The target is a DUF3077 domain-containing protein from Pseudomonas, and the binder is a 119-residue nanobody.

Target sequence: MYSQPRHYPPGASKRFALEQNQRLFDKAFALQHAAYEMLERSDLDAETFSHYQALKTKAHNQAREAIEHLQLVDRDIA

Starting nanobody: QVQLVESGGGLVQAGGSLRLSCGASGTTLSIPVVGWYRQASGKQRELVASIFRGDRTLYADSVKGRFTISRDNAKNTVYLQMNSLKPEDTAVYYCKADDRLDIIELGYWGQGTQVTVSS

Predicted structure:
Amino acid sequence: MYSQPRHYPPGASKRFALEQNQRLFDKAFALQHAAYEMLERSDLDAETFSHYQALKTKAHNQAREAIEHLQLVDRDIA
Amino acid sequence: QVQLVESGGGLVQAGGSLRLSCGASGTTLSIPVVGWYRQASGKQRELVASIFRGDRTLYADSVKGRFTISRDNAKNTVYLQMNSLKPEDTAVYYCKADDRLDIIELGYWGQGTQVTVSS
Repeated sequence: MYSQPRHYPPGASKRFALEQNQRLFDKAFALQHAAYEMLERSDLDAETFSHYQALKTKAHNQAREAIEHLQLVDRDIA
Repeated sequence: QVQLVESGGGLVQAGGSLRLSCGASGTTLSIPVVGWYRQASGKQRELVASIFRGDRTLYADSVKGRFTISRDNAKNTVYLQMNSLKPEDTAVYYCKADDRLDIIELGYWGQGTQVTVSS
């Protein structure tokens, strides 16, 4: 029988890790969509643009975390 | 790969004018949000002007009525016309382009062009 590195039962840990990874990506895309919507507002001003930049930074950080997490999941699957 | 190059900086007397250019090269798959920022010695970089889809614009209060941002879509080039320059406008000016749809890259910066306004 196959064993996973460090404290993970086979299959169940992998499935849970992949589900968590998908949630991380879903959050990043939701933040990006929110940022995009800020730029389409008819009342765009300095405050709204600042909120756009903040949301885009959050989406970027979330996407980076999701990518890093996926790389760890890939490494453990091997 | 996207490269941004600023040009048009220099030394000018108070009351004078300069036009900065931000040229982009590389793959262009979407129209980026482009902004001009400036950083005076010892100060934080601040937004000066931005241009968005549909050529909507935004200006910092300190430059409204004096500076104009514009875009030449055929050249993927953005300009900053700076009129009625003051010594307080002295700074390194940077352009930043971001693709509002790109989640991986926060945007691209140029290397900057120095603007010096003498009294």

The site is mostly helical, running from target Ala28 to Ile67, with a loop around Arg41 to Asp45. Residues are numbered sequentially along each chain, not by an antibody scheme. Every structure and outcome here comes from computed predictions, not measurements.

## Trial 1: L101R

Binder Leu101, in CDR3, makes a backbone hydrogen bond to target Gln32. If L101R is the only difference from the starting design, does predicted binding remain the same?

Yes, about the same, so the starting design remains the current lead. Arginine keeps the backbone bond, which plausibly depends little on the side chain.

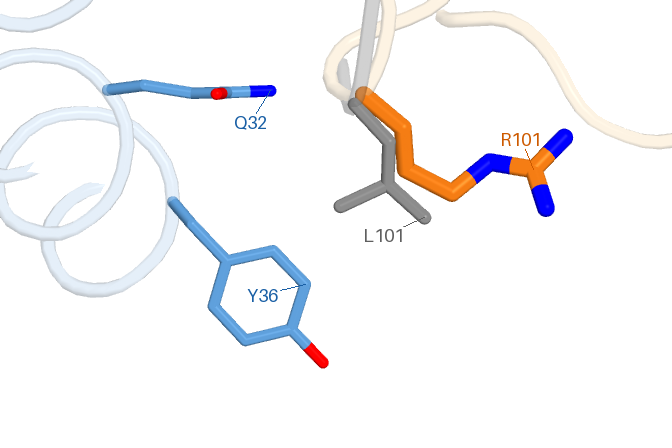
L101R near target Gln32 and Tyr36, with the old side chain gray, the new one orange and target residues blue. In every panel, a dashed line is a polar contact in that particular model; the description keeps to bonds found in a majority of the models.

## Trial 2: S50R+D98E

Binder Ser50, in CDR2, grazes target Phe49, while CDR3's Asp98 hydrogen-bonds to target Tyr52 and forms a salt bridge with Lys56. Does S50R+D98E impair binding?

Yes, predicted binding is impaired, and the pair is dropped. No reliable pose emerges, so crowding by the longer side chains is only a guess.

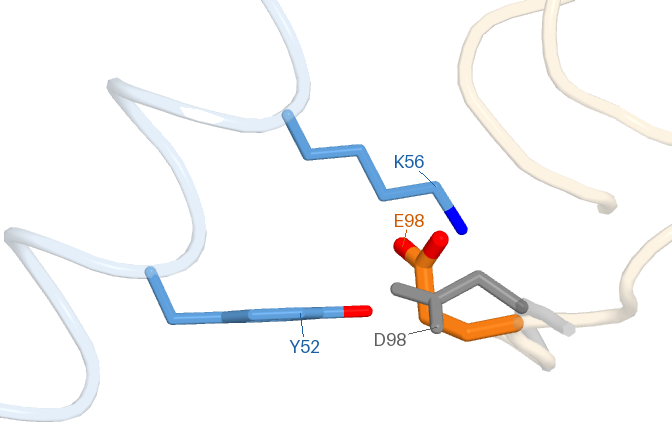
D98E, laid onto the earlier design's pose, beside target Tyr52 and Lys56.

## Trial 3: F52Y+I104L

Binder Phe52, in CDR2, rests against target Leu39, Leu44 and Phe49. CDR3's Ile104 makes a backbone hydrogen bond to target His60. How does F52Y+I104L alter recognition?

Predicted recognition improves, and this becomes the current lead. The tyrosine meets target Tyr36, Leu39 and Glu40, hydrogen-bonding to the last. The leucine keeps the backbone bond and reaches target Ala63 and Ile67. Either the polar bond or the added nonpolar contact could be responsible.

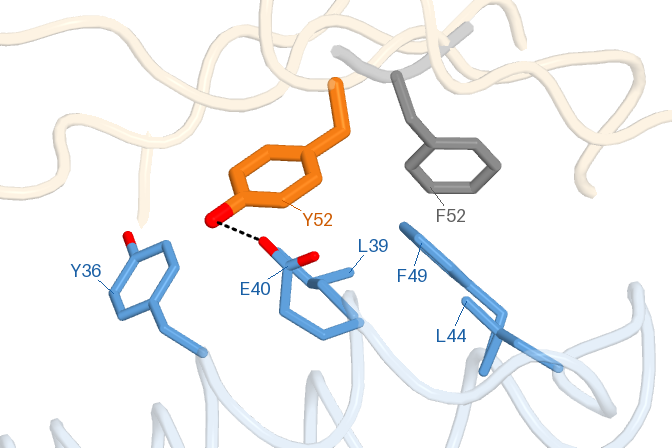
F52Y among target Tyr36, Leu39, Glu40, Leu44 and Phe49.

## Trial 4: R100P

Binder Arg100, in CDR3, lies against target Tyr36 and makes a backbone hydrogen bond to Gln32. With R100P as the only difference, does binding remain the same?

No, it is predicted to increase, and proline is carried forward. Its ring settles against target Leu39 and Tyr52, while binder Asp98 regains its salt bridge to target Lys56. A compact, rigid residue probably suits this hydrophobic patch and may steady the loop.

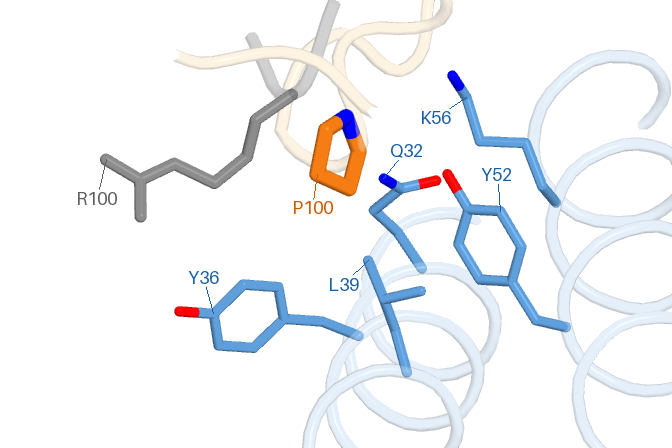
R100P with target Gln32, Tyr36, Leu39, Tyr52 and Lys56.

## Trial 5: R56Q+L58R

In CDR2, binder Arg56 hydrogen-bonds to the target backbone at Leu39, Glu40 and Arg41, and binder Leu58 touches target Leu44, Asp45 and Phe49. Does R56Q+L58R impair binding?

Yes, predicted binding suffers severely, and neither is kept. Without a dependable pose, the cause is uncertain: glutamine may fall short of the backbone, or arginine may bring charge onto a largely nonpolar surface.

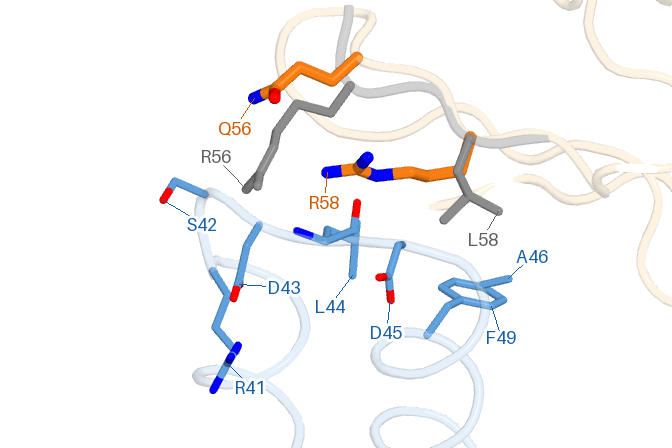
R56Q+L58R, laid onto the earlier design's pose, near target Arg41 through Ala46 and Phe49.

## Trial 6: V33I+Y52F

Binder Val33, in CDR1, contacts target Leu39 and Phe49. Binder Tyr52 touches target Leu39 and hydrogen-bonds to Glu40. How does V33I+Y52F alter recognition?

Modelled recognition improves, and both join the current lead. Isoleucine extends to target Tyr52, while phenylalanine trades the hydrogen bond for target Leu44 and Phe49. Fuller hydrophobic packing is the likely reason, though the credit cannot be divided.

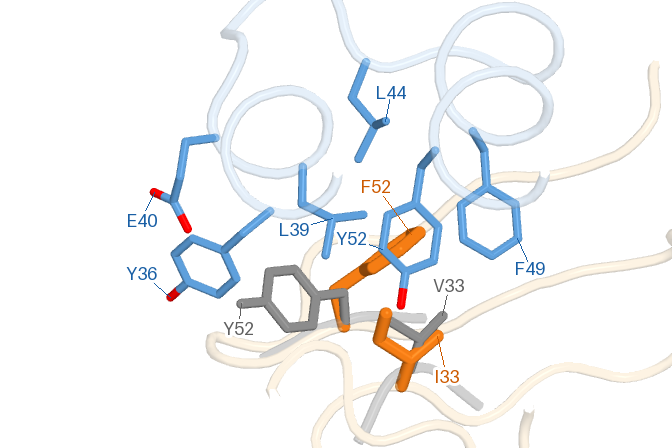
V33I+Y52F near target Leu39, Glu40, Leu44, Phe49 and Tyr52.

## Trial 7: I33W+L101T

Binder Ile33 sits against target Leu39, Phe49 and Tyr52, and binder Leu101 against target Tyr36. If only I33W+L101T is introduced, does binding remain the same?

No, predicted binding falls sharply, and the pair is discarded. Threonine still touches target Tyr36, but tryptophan retains only Phe49. Its bulk is the likelier culprit, although it is not tested alone.

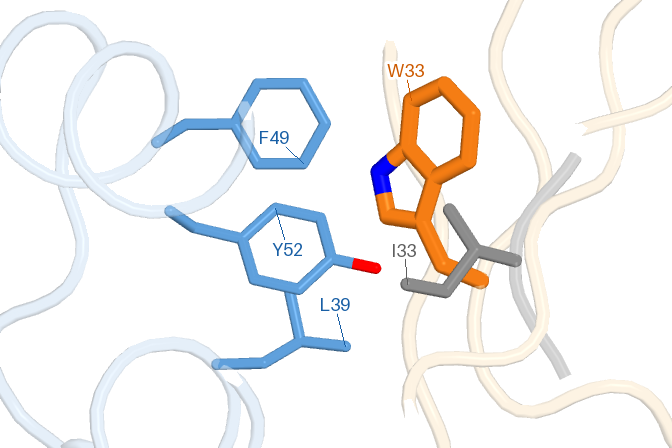
I33W beside target Leu39, Phe49 and Tyr52.

## Trial 8: L101R

Binder Leu101 now leans on target Tyr36, a contact absent at the start. Does L101R impair binding in this setting?

No, predicted binding is left essentially intact, and the current lead stands. Arginine only brushes target Gln32 and Tyr36, suggesting that leucine's contact contributes little.

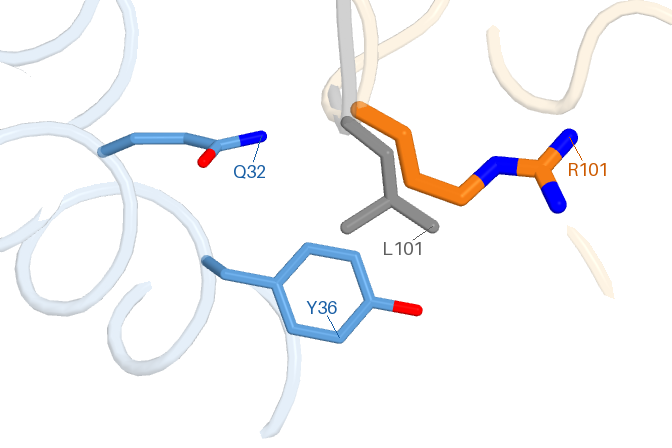
L101R beside target Gln32 and Tyr36.

## Trial 9: F52I+P100W

Binder Phe52 covers target Leu39, Leu44 and Phe49, and binder Pro100 meets target Tyr36, Leu39 and Tyr52. How does F52I+P100W alter recognition?

Predicted recognition worsens, so neither is retained. Tryptophan keeps proline's partners and adds a backbone hydrogen bond to target Gln32, but isoleucine hardly reaches its patch. Losing the phenylalanine ring may be the main cost.

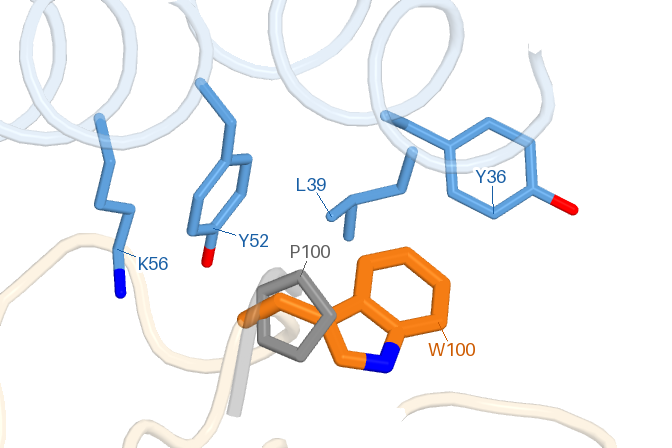
P100W with target Tyr36, Leu39, Tyr52 and Lys56.

## Trial 10: L101S

Binder Leu101 still rests on target Tyr36. With L101S alone, does predicted binding remain the same?

Yes, roughly, and leucine stays. Serine gives up that contact and makes a backbone hydrogen bond to target Gln32. Since both small polar and long charged residues are tolerated, this side chain appears to matter little.

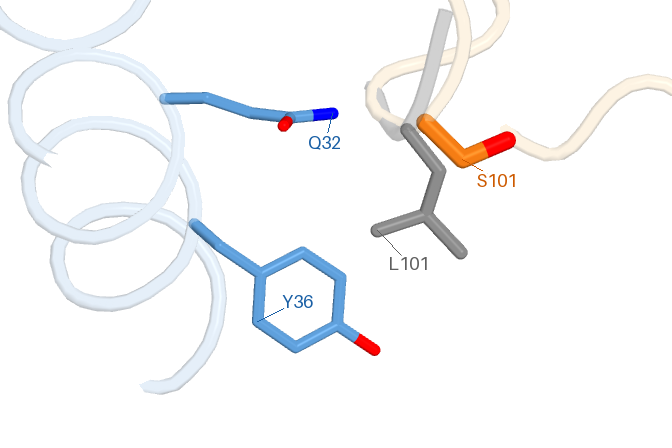
L101S near target Gln32 and Tyr36.

## Trial 11: I33V+S50F

Binder Ile33 contacts target Leu39, Phe49 and Tyr52, while binder Ser50 just skims target Phe49. Does I33V+S50F impair binding?

Yes, computed binding weakens, and the pair is dropped. Valine holds only target Phe49. The new phenylalanine takes up target Leu44 and Phe49, but binder Phe52 loses both, so the added ring seems to displace useful packing.

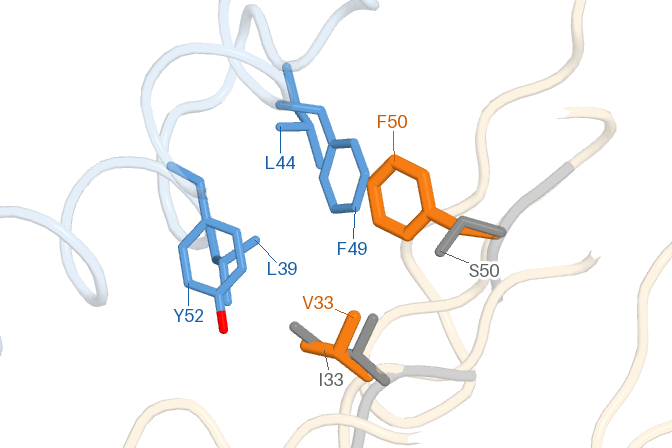
I33V+S50F among target Leu39, Leu44, Phe49 and Tyr52.

## Trial 12: T28I+D99Y+E105V

Binder Thr28, in CDR1, has no lasting target contact. CDR3's Asp99 and Glu105 make backbone hydrogen bonds to target Lys56. How does T28I+D99Y+E105V alter recognition?

Predicted recognition improves, and all three enter the current lead. The backbone bonds persist, and the isoleucine still finds no steady partner. Packing shifts elsewhere, with binder Leu47 reaching target Ala46 and binder Leu58 reaching target Leu44, but the contacts do not clearly explain the gain.

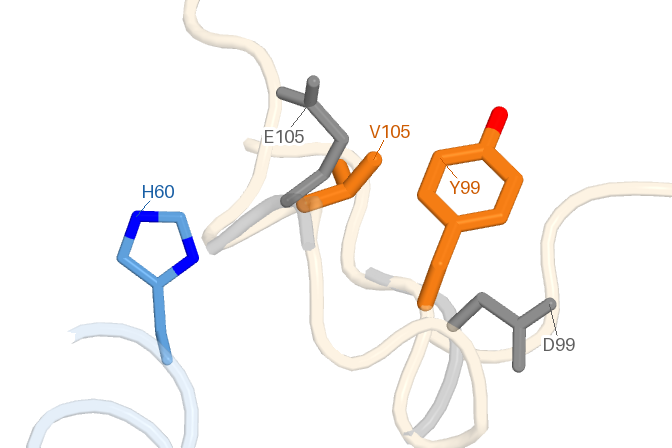
D99Y+E105V with target His60.

## Trial 13: R56L+Y99F+L104G

Binder Arg56 hydrogen-bonds to the backbone of target Arg41 and Ser42 and touches Leu44. Binder Tyr99 and Leu104 make backbone bonds to target Lys56 and His60, respectively. Given only R56L+Y99F+L104G, does binding remain the same?

No, it is predicted to decrease, and the current lead stands. Phenylalanine preserves its backbone bond, but the new leucine merely grazes target Leu44, as glycine does His60. Lost hydrogen bonds and a floppier CDR3 could both contribute.

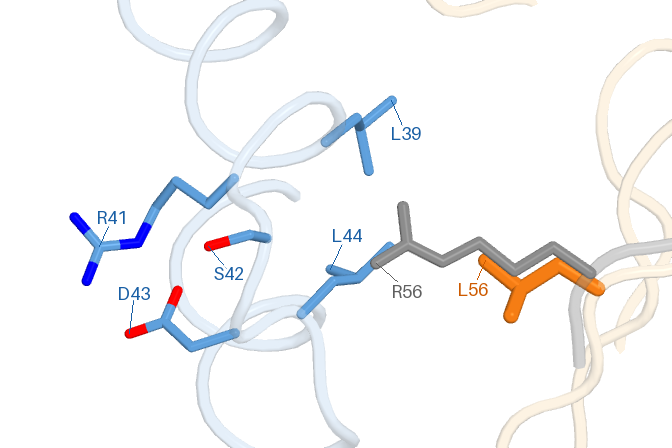
R56L near target Leu39 and Arg41 through Leu44.

## Trial 14: F52S+R56I

Binder Phe52 lies on target Leu39, Leu44 and Phe49, while binder Arg56 bonds to the adjoining target loop. Does F52S+R56I impair binding?

Yes, predicted binding is greatly impaired, and both are discarded. Serine makes no stable contact, and isoleucine scarcely meets target Leu44. CDR2 apparently loses its hydrophobic and polar anchors together.

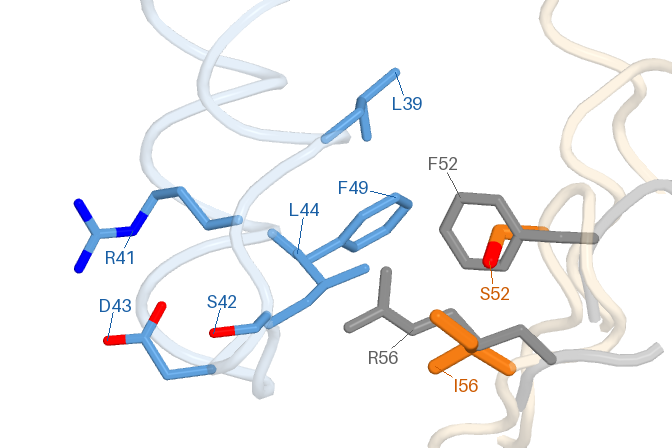
F52S+R56I with target Leu39, Arg41 through Leu44, and Phe49.

## Trial 15: P100Y+I103Y

Binder Pro100 contacts target Gln32, Tyr36, Leu39 and Tyr52. CDR3's Ile103 nestles among target Ala28, Phe29, Gln32, Ala59 and Ala63, with a backbone bond to His60. How does P100Y+I103Y alter recognition?

Modelled recognition worsens drastically, and neither is kept. No trustworthy pose shows why, though tyrosine may be too large and polar for the alanine-lined pocket, and losing proline may loosen the loop.

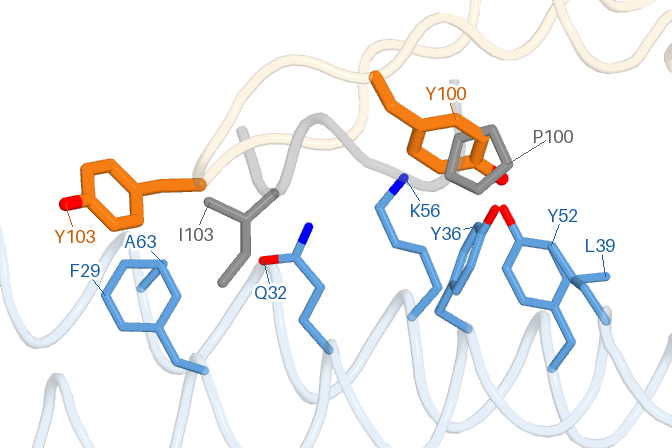
P100Y+I103Y, laid onto the earlier design's pose, near target Phe29, Gln32, Tyr36, Leu39, Tyr52 and Ala63.

## Trial 16: V105S+L106W

In CDR3, binder Val105 makes a backbone hydrogen bond to target Lys56, and binder Leu106 lies along target Lys56, Thr57 and His60. If V105S+L106W is the only change, does binding remain the same?

No, predicted binding drops steeply, and the pair is rejected. Both positions keep their partners, and tryptophan even adds target Gln53, so the contacts leave this loss unexplained.

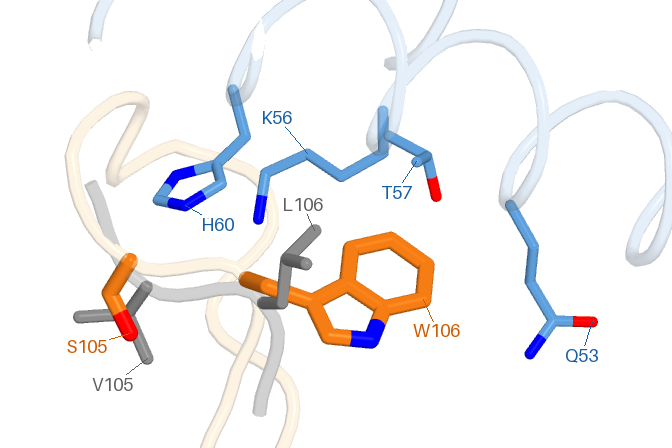
V105S+L106W beside target Gln53, Lys56, Thr57 and His60.

## What the target wants

The overall best design comes from trial 12. It carries T28I+V33I+D99Y+R100P+I104L+E105V and is predicted to bind far better than the start, with a confidently modelled interface.

Final nanobody: QVQLVESGGGLVQAGGSLRLSCGASGTILSIPIVGWYRQASGKQRELVASIFRGDRTLYADSVKGRFTISRDNAKNTVYLQMNSLKPEDTAVYYCKADYPLDILVLGYWGQGTQVTVSS

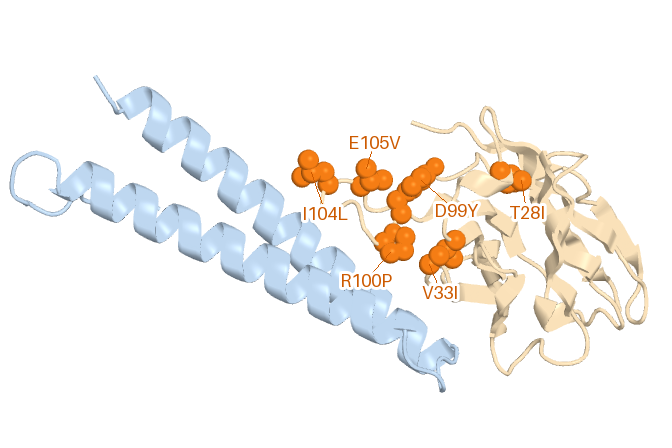
The final complex, with the target pale blue, the binder pale orange and side chains that differ from the start as orange spheres.

The predictions favor well-fitted hydrophobic cover over target Leu39, Leu44, Phe49 and Tyr52, supplied by binder Ile33, an aromatic ring at 52, Leu58 and a compact Pro100. Alongside, they favor binder Arg56, whose long side chain can donate hydrogen bonds to the target loop's backbone.

Along the helices, they favor keeping aliphatic binder Ile103 and Leu106, binder Asp98 against target Tyr52, and CDR3's backbone bonds to target Lys56 and His60. Binder position 101 is permissive, accepting leucine, arginine or serine.

Designs fare worse in the predictions with large aromatics at binder positions 33, 103 or 106, bulk at 50, charge at 58, or loss of the ring at 52 or the arginine at 56. Each of these cautions is an inference from substitutions made in combination.